Q: The target is the Ubiquitin 3 binding protein But2 C-terminal domain-containing protein from an unclassified Peniophora, possibly just one domain of it.

Target sequence: MRTLALTSLTVALPIIALPTTHLRRSNACPADSVLDAPSFTLLALDVADSTVARALTLSGVHNTTVLVANDTDSTPPIAFTMTKGALVSDEASSLIIPTPGGLLEFGDTTSPAAAYCDVYSTSPHGTQYPYTLGVNGDTTSLSICTSSSSNVNVVVFEPTESTSYNQSSCTPVVVHIIQ

Starting minibinder: NNEKEDKKELQIYLAIFMFLLRLYARKNNGGKIDDEIIEKFFEKYKDRFKGREEFFEELKKEAKKRYSQ

Predicted complex (target, then binder):
Amino acid sequence: MRTLALTSLTVALPIIALPTTHLRRSNACPADSVLDAPSFTLLALDVADSTVARALTLSGVHNTTVLVANDTDSTPPIAFTMTKGALVSDEASSLIIPTPGGLLEFGDTTSPAAAYCDVYSTSPHGTQYPYTLGVNGDTTSLSICTSSSSNVNVVVFEPTESTSYNQSSCTPVVVHIIQ
Amino acid sequence: NNEKEDKKELQIYLAIFMFLLRLYARKNNGGKIDDEIIEKFFEKYKDRFKGREEFFEELKKEAKKRYSQ
């Protein structure tokens, strides 16, 4: 094991004669996090004002199902499970590993993307409830932004200049895993 | 300072539990939230705060305060 990226290569059996299972996420989850969690909902709290809370659901935006935020309590929450780092719902499963500026995309797939983790609380008093959603191992890189073409608020990983959402509308959030 | 961090933690849990309480009330009391529904709801979570009973009681107190006004 000889790279800093490790996960990498070569007289050690990583790749050629056997199927390699040496898969690493680009950003490792914190040490006490888990990759499996039973049924839960996702709740986003604004970093600047934790009294602003929004439930996360799935919606179609330009032929892509993505994670969106709802301002009203009238929207029923949807249930997710986490399985080996993938988010799974009855409707769709995590489709891609998000890249900077990307939306959290979901679809009908037999190979859900393992981009997520369930991270223990970062409170100094550290209860095991509630947990925080990590994306690419990071719990602080999510924002909710207004879609450029619809009246929908989308969840964005590491927001940047984009044609899909208005960067100036982006509000940093922490997403909690609520069971 | 620990007092500032404790207040932030309370605010975060309060936001989470207010969300859960609204869901609970929709299923059990026609969406109406009163002290009785709040007590029933918080009893469900009591055991998850073993060792932190004072924090849990303050959380419930804040929930009652916000809906009694």
């Amino acid at each position: 094991m000889r790279t800093l990226a490790l996960t990498s290569l070569t007289v050690a059996l990583p790749i050629i004669a056997l199927p390699t299972t040496h898969l690493r996420r680009s950003n490792a989850c914190p040490a006490d996090s888990v990759l499996d969690a039973p049924s839960f909902t996702l709740l986003a709290l604004d970093v600047a004002d934790s009294t602003v809370a929004r439930a996360l659901t799935l919606s179609g935006v330009h032929n892509t199902t993505v994670l969106v935020a709802n301002d009203t309590d009238s929207t029923p929450p949807i249930a997710f499970t986490m399985t080996k780092g993938a988010l799974v719902s009855d409707e769709a499963s995590s489709l891609i590993i998000p890249t900077p500026g990307g939306l959290l995309e979901f679809g009908d797939t037999t190979s859900p993307a393992a981009a997520y983790c369930d991270v223990y609380s970062t409170s100094p008093h550290g209860t095991q409830y509630p947990y925080t959603l990590g994306v690419n191992g990071d719990t602080t890189s999510l924002s909710i932004c207004t879609s450029s073409s619809s009246n929908v608020n989308v969840v964005v990983f590491e927001p940047t200049e984009s044609t899909s959402y208005n960067q100036s509308s982006c509000t940093p959030v922490v997403v909690h895993i609520i069971q | 300072n620990n007092e500032k961090e404790d207040k932030k933690e309370l605010q975060i849990y309060l936001a989470i539990f207010m969300f859960l309480l609204r869901l609970y009330a929709r299923k059990n009391n026609g969406g109406k939230i009163d002290d009785e529904i709040i007590e029933k709801f918080f009893e469900k979570y009591k055991d998850r705060f073993k060792g932190r009973e004072e924090f849990f009681e303050e959380l419930k107190k804040e929930a009652k305060k916000r809906y009694s006004q």

A: All structures and effects described here are computed rather than measured, with each outcome resting on how a predicted interface is rated.

Q: What does F19M, in the binder's first helix, do?

A: Predicted binding is much weaker. The binder's Phe19 lies against Leu43 and Ala55 on the target's strands, and with methionine the binder has no reliably predicted placement. A broad, rigid ring probably covers this nonpolar patch in a way a thin, flexible chain cannot.

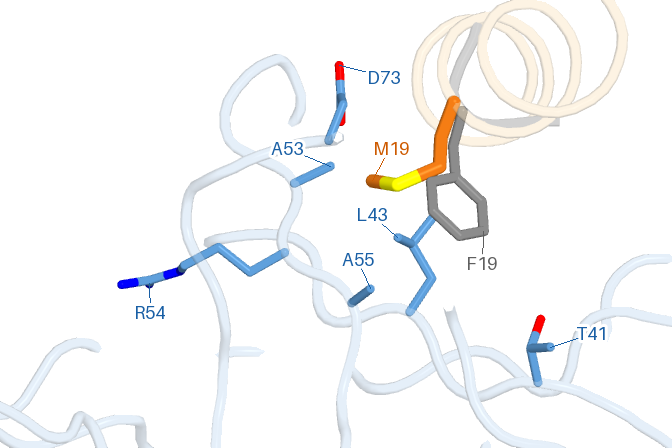
F19M, overlaid on the earlier design's pose near target Leu43 and Ala55, with the old side chain gray, the new one orange and target residues blue. These views use one predicted model apiece and draw its polar contacts as dashes; a bond that most other predictions lack is treated as absent in the text.

Q: And A15T, one turn earlier in that helix?

A: This candidate is predicted to bind better. Ala15 touches only the target's Leu45. Threonine keeps that contact, reaches the target's loop residues Ser50 and Thr51, and hydrogen-bonds to the Ser50 backbone, although the binder's Glu5 and Asp6 lose contacts elsewhere. Having both a methyl and a hydroxyl seems to suit this border between nonpolar and polar surface. A15T is carried forward.

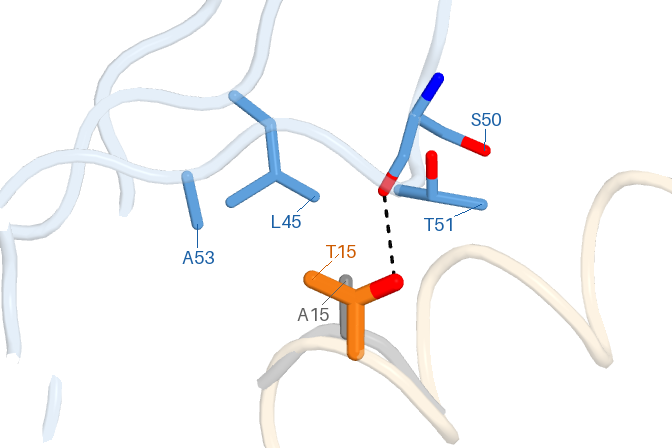
A15T beside target Leu45, Ser50 and Thr51.

Q: How does L23M, further along the same helix, compare with the best design so far?

A: Predicted binding is about the same. Leucine and methionine both rest against the target's Pro77, which suggests that either nonpolar shape can cover this loop residue. The binder keeps Leu23.

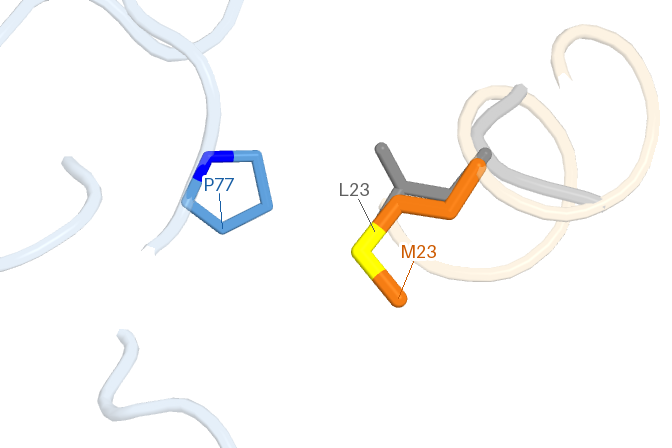
L23M next to target Pro77.

Q: What about R22S in the first helix together with Y45L in the second?

A: The pair is predicted to bind far worse. The binder's Arg22 forms a salt bridge with the target's Asp73, and its Tyr45 hydrogen-bonds to the backbone of the target's Gln179. Serine has no charge and leucine no hydroxyl, and no dependable bound arrangement emerges. Either edit, or both, could be responsible, and neither is kept.

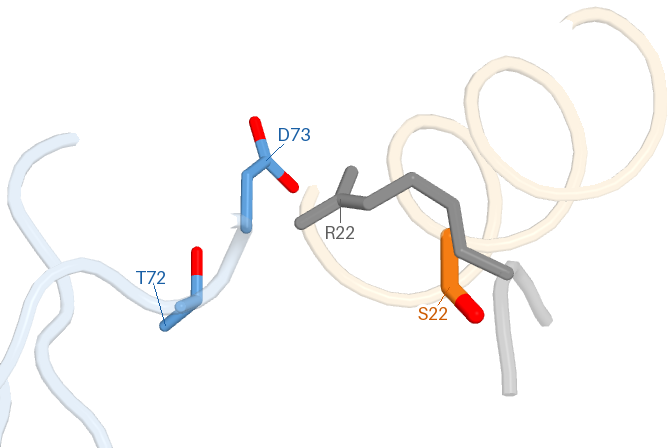
R22S, overlaid on the earlier design's pose near target Thr72 and Asp73.

Q: What happens with I16F, in the middle of the first helix?

A: It makes predicted binding much weaker. Ile16 sits among the target's Leu45, Pro130, His176 and Ile178. Phenylalanine touches these and also Leu43 and Tyr129, but the binder's Tyr13 loses Pro130, while its Phe17 and Arg48 lose Tyr129. The larger ring may crowd the site and displace its neighbors, so touching more residues need not mean fitting better.

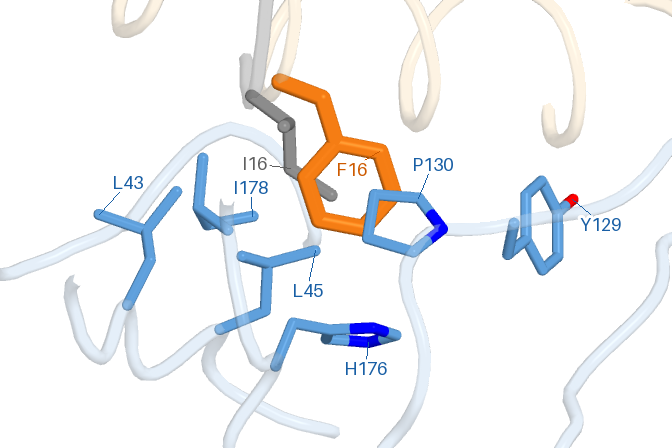
I16F among target Leu43, Leu45, Tyr129, Pro130, His176 and Ile178.

Q: How does Y45M fare, in the binder's second helix?

A: The candidate is predicted to bind worse. Methionine leans on the target's Tyr129 but gives up the hydrogen bond from Tyr45 to the backbone of Gln179, the last residue of the target sequence. The binder's Tyr13 gains a hydrogen bond to the target's Thr127, which apparently does not compensate.

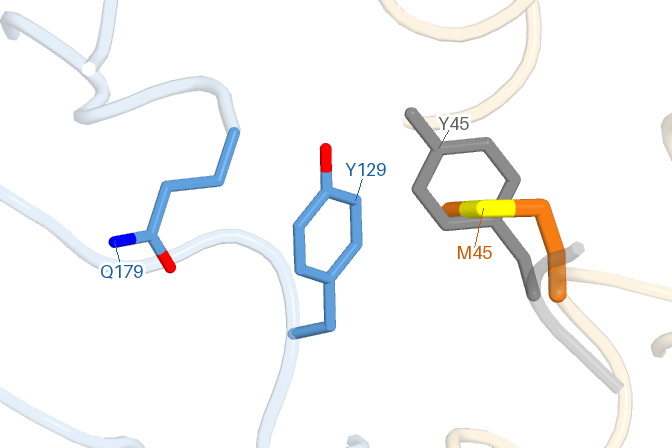
Y45M near target Tyr129 and Gln179.

Q: What does R26Y do, late in the first helix?

A: Predicted binding becomes far weaker. The binder's Arg26 forms a salt bridge with the target's Asp73, whereas tyrosine finds no lasting partner. The binder's Tyr13 and Phe49 also come away from the target's Thr127. Losing the positive charge beside this acidic loop residue is a likely cause.

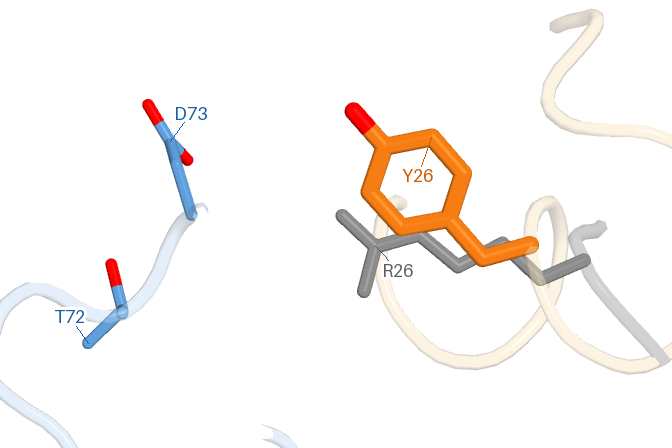
R26Y near target Thr72 and Asp73.

Q: And I12L, earlier in that helix?

A: With leucine, the design is predicted to bind worse. Ile12 sits against the target's Leu45, while Leu12 only grazes Leu45, Ser50 and His176. The two side chains are the same size but branch at different carbons, so shape probably matters here as well as hydrophobicity.

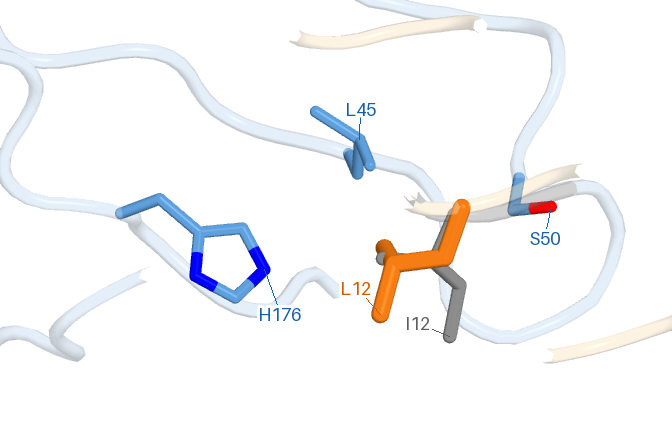
I12L near target Leu45, Ser50 and His176.

Q: What is the effect of Y45F?

A: Predicted binding is weaker. Like methionine, phenylalanine settles against the target's Tyr129 and cannot hydrogen-bond to the Gln179 backbone. The binder's Ile16 also loses contact with the target's Ile178. Since this edit keeps the ring and removes only the hydroxyl, it points to that group as the valuable part of Tyr45.

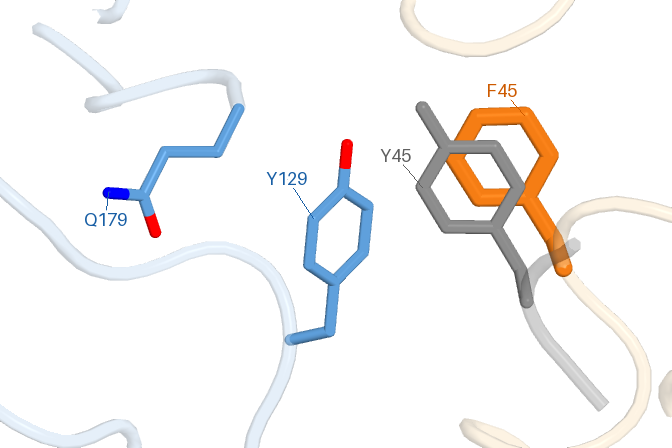
Y45F near target Tyr129 and Gln179.

Q: How does R26I turn out?

A: This candidate is predicted to bind much worse. Isoleucine cannot reproduce the salt bridge from Arg26 to the target's Asp73, and the binder's position on the target becomes uncertain. An aromatic and an aliphatic replacement both cost heavily, which supports a need for arginine's charge and reach.

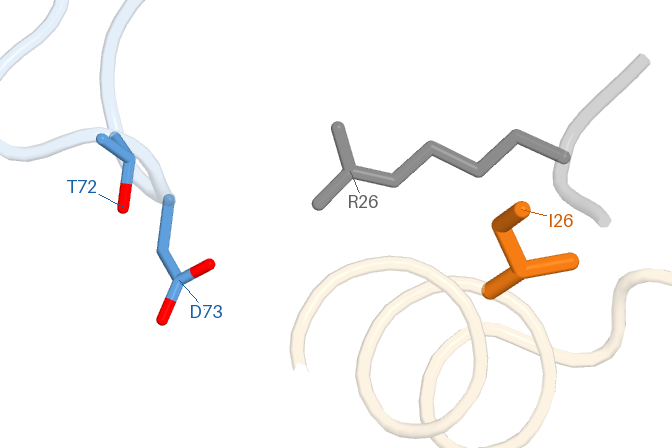
R26I, overlaid on the earlier design's pose near target Thr72 and Asp73.

Q: What about L20M, in the first helix?

A: Predicted binding hardly changes. Leu20 touches the target's Ile178, and methionine keeps that contact while extending to Tyr129. Meanwhile the binder's Ile16 loses Ile178, so the gain and loss may cancel. The best design so far retains leucine.

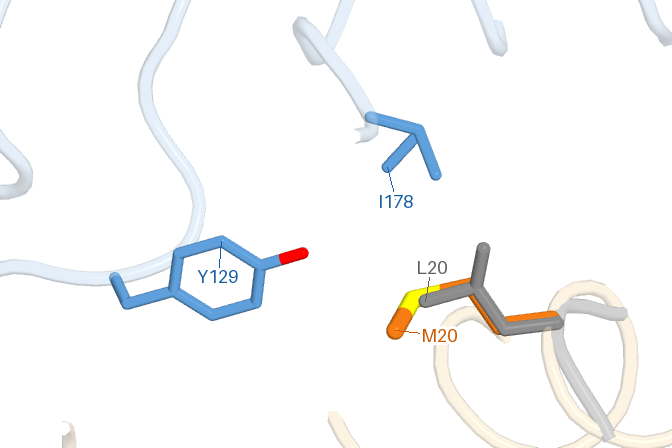
L20M beside target Tyr129 and Ile178.

Q: And F49M, in the second helix?

A: The candidate is predicted to bind about as well as the best design so far. Phe49 touches the target's Thr127, while methionine makes no consistent contact, and the binder's Ile16 trades the target's Leu45 for Tyr129. The ring's contact with this polar loop residue seems to contribute little. The edit is not adopted.

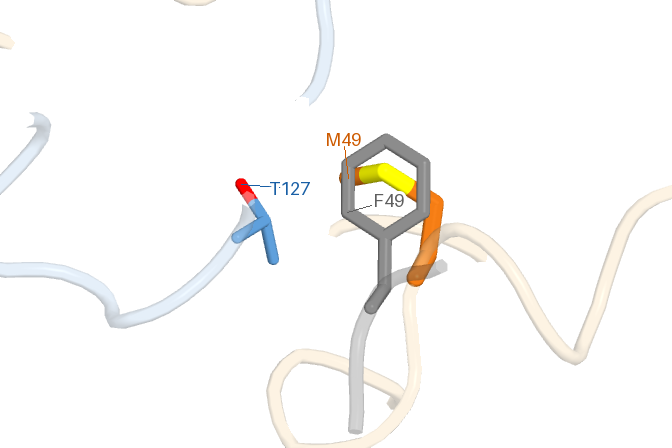
F49M near target Thr127.

Q: What comes of Y13Q in the first helix, combined with R52D in the loop after the second?

A: Predicted binding is much stronger. Tyr13 lies against the target's Thr127, Tyr129 and Pro130 and hydrogen-bonds to the Tyr129 backbone. The slimmer glutamine keeps just the hydrogen bond. Arg52 touches the target's His125 and hydrogen-bonds to Thr127, whereas aspartate both touches His125 and hydrogen-bonds to it. The binder's Phe55 now meets His125 too, while its Phe17 leaves Tyr129.

A carboxylate is a good partner for histidine, and smaller side chains may let this target loop settle more comfortably, but the contributions of the edits cannot be separated. Both join A15T in the best design so far.

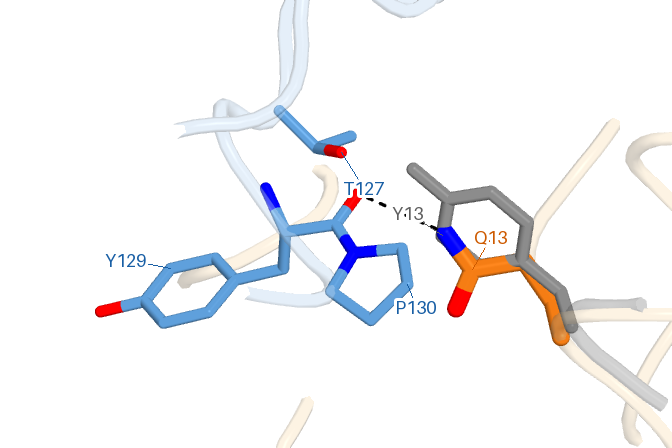
Y13Q beside target Thr127, Tyr129 and Pro130.

Q: How about R22K with R48G, in the first and second helices?

A: Together they are predicted to bind far worse. Lys22 preserves the salt bridge with the target's Asp73 but lacks the hydrogen bond Arg22 makes to Thr72. Arg48 lies along the target's Tyr129 and hydrogen-bonds to the Gln179 backbone, while glycine offers only a backbone-to-backbone bond with Thr127. The binder's Tyr45 loses its bond to Gln179 as well. Glycine might also loosen the helix, though the drop cannot be assigned to either edit alone.

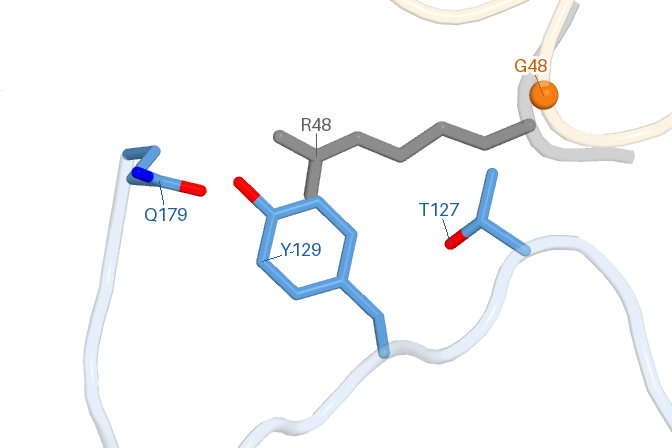
R48G near target Thr127, Tyr129 and Gln179.

Q: What does F55Y do, in the binder's third helix?

A: It leaves predicted binding much weaker. Both rings rest against the target's His125, and the only other change is that the binder's Phe17 regains contact with the target's Tyr129. The contacts do not explain a drop this large.

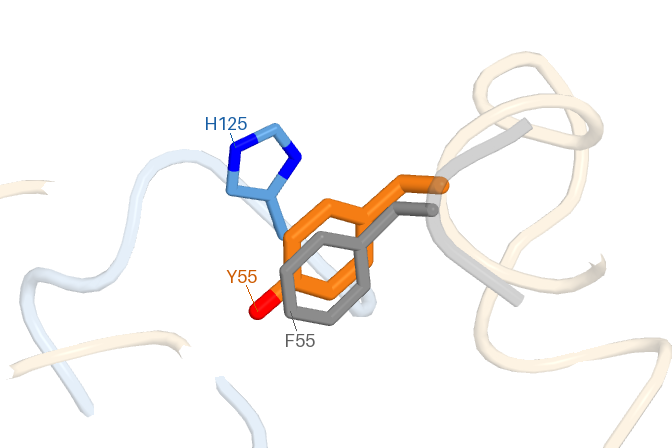
F55Y against target His125.

Q: And L20I in the first helix with E62R in the third?

A: This candidate is predicted to bind much worse. Ile20 still touches the target's Ile178, but the binder's Ile16 loses Ile178 and its Phe19 loses Pro77. Binder position 62 has no stable target contact with either charge. Isoleucine's branching could disturb the nonpolar face, or the charge reversal could affect the binder's own fold, and the pair does not distinguish these possibilities.

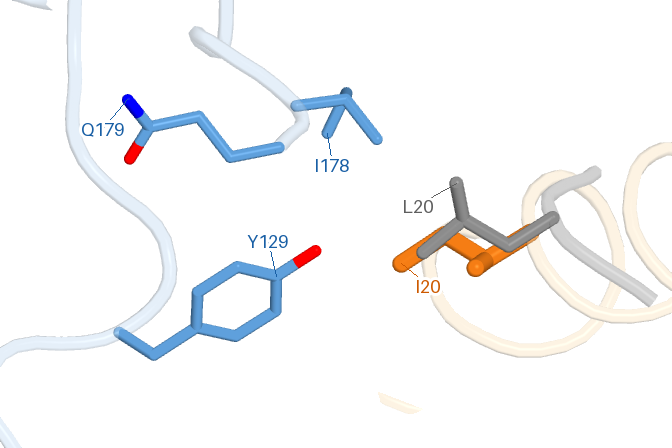
L20I near target Tyr129, Ile178 and Gln179.

Q: What happens with R48D?

A: Predicted binding is far weaker. Aspartate touches the target's Gln128, giving up both the contact Arg48 makes with Tyr129 and its hydrogen bond to the Gln179 backbone. The binder's Phe19 also loses the target's Thr72. A short, negative side chain seems a poor substitute for a long hydrogen-bond donor, especially if the modelled target chain ends in a free carboxylate.

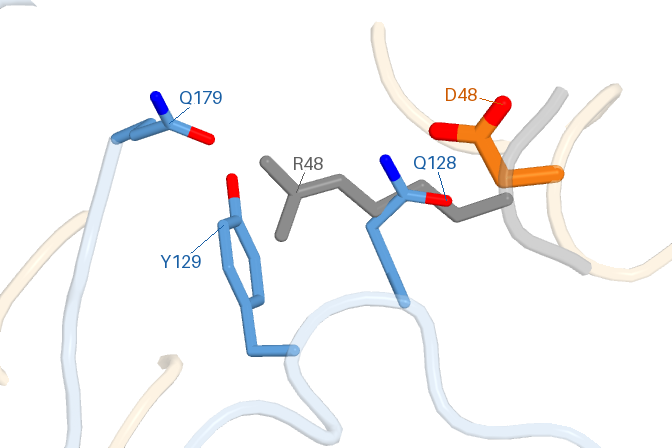
R48D near target Gln128, Tyr129 and Gln179.

Q: And R48K?

A: Lysine, too, is predicted to bind much worse. It keeps the positive charge and the contact with the target's Tyr129, but the hydrogen bond to Gln179 disappears, and the binder's Phe19 loses the target's Pro77. Charge alone appears insufficient. Every replacement at this position lacks the Gln179 bond, which suggests that arginine's reach and guanidinium group matter.

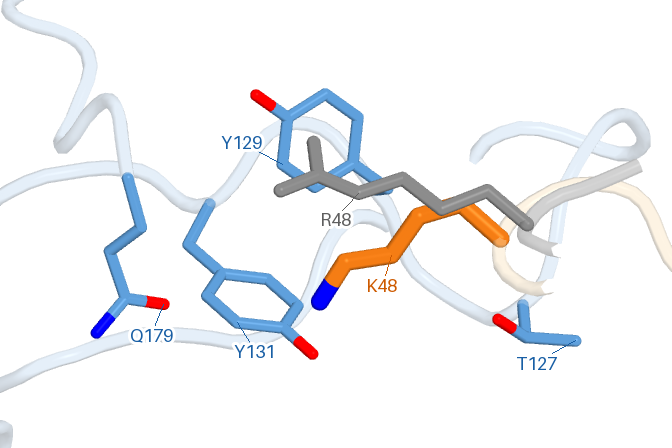
R48K near target Thr127, Tyr129, Tyr131 and Gln179.

Q: Which design is best overall?

A: It is the one carrying Y13Q, A15T and R52D. It is predicted to bind far better than the starting design, and its interface is modelled with confidence.

Final sequence: NNEKEDKKELQIQLTIFMFLLRLYARKNNGGKIDDEIIEKFFEKYKDRFKGDEEFFEELKKEAKKRYSQ

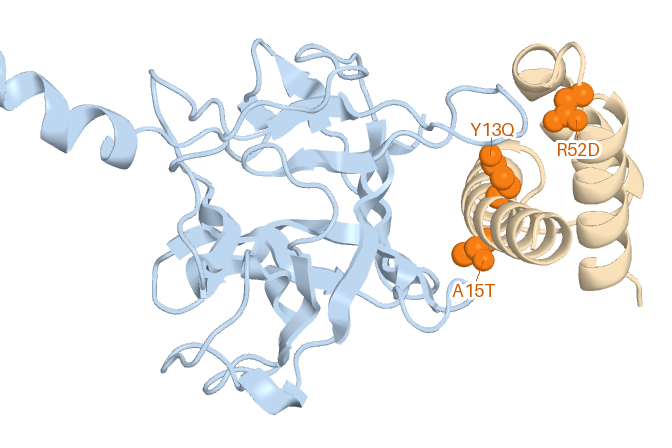
The whole final complex, with the target pale blue, the binder pale orange and the side chains that differ from the start as orange spheres.

Q: What does this target want from a binder?

A: The predictions favor a closely fitted nonpolar helix face over the target's strands. That means isoleucine at binder position 12 against Leu45, isoleucine at 16 against Pro130, His176 and Ile178, and phenylalanine at 19 over Leu43 and Ala55. Binder positions 20 and 23 accept leucine or methionine, and 49 can do without its ring.

Around that face, they favor specific polar partners. The binder's Thr15 bonds to the target's Ser50 backbone, Arg26 and Arg22 pair with Asp73, and Tyr45 and Arg48 bond to the Gln179 backbone, though Arg22 is only ever changed alongside another residue. The binder's Gln13 and Asp52 are favored as a pair, bonding to the target's Tyr129 backbone and His125, with Phe55 beside that histidine.

The changes to avoid are extra bulk at binder position 16, loss of the ring at 19 and loss of the charge at 26. Even conservative swaps can weaken predicted binding, as with leucine at 12, phenylalanine at 45, lysine at 48 and tyrosine at 55.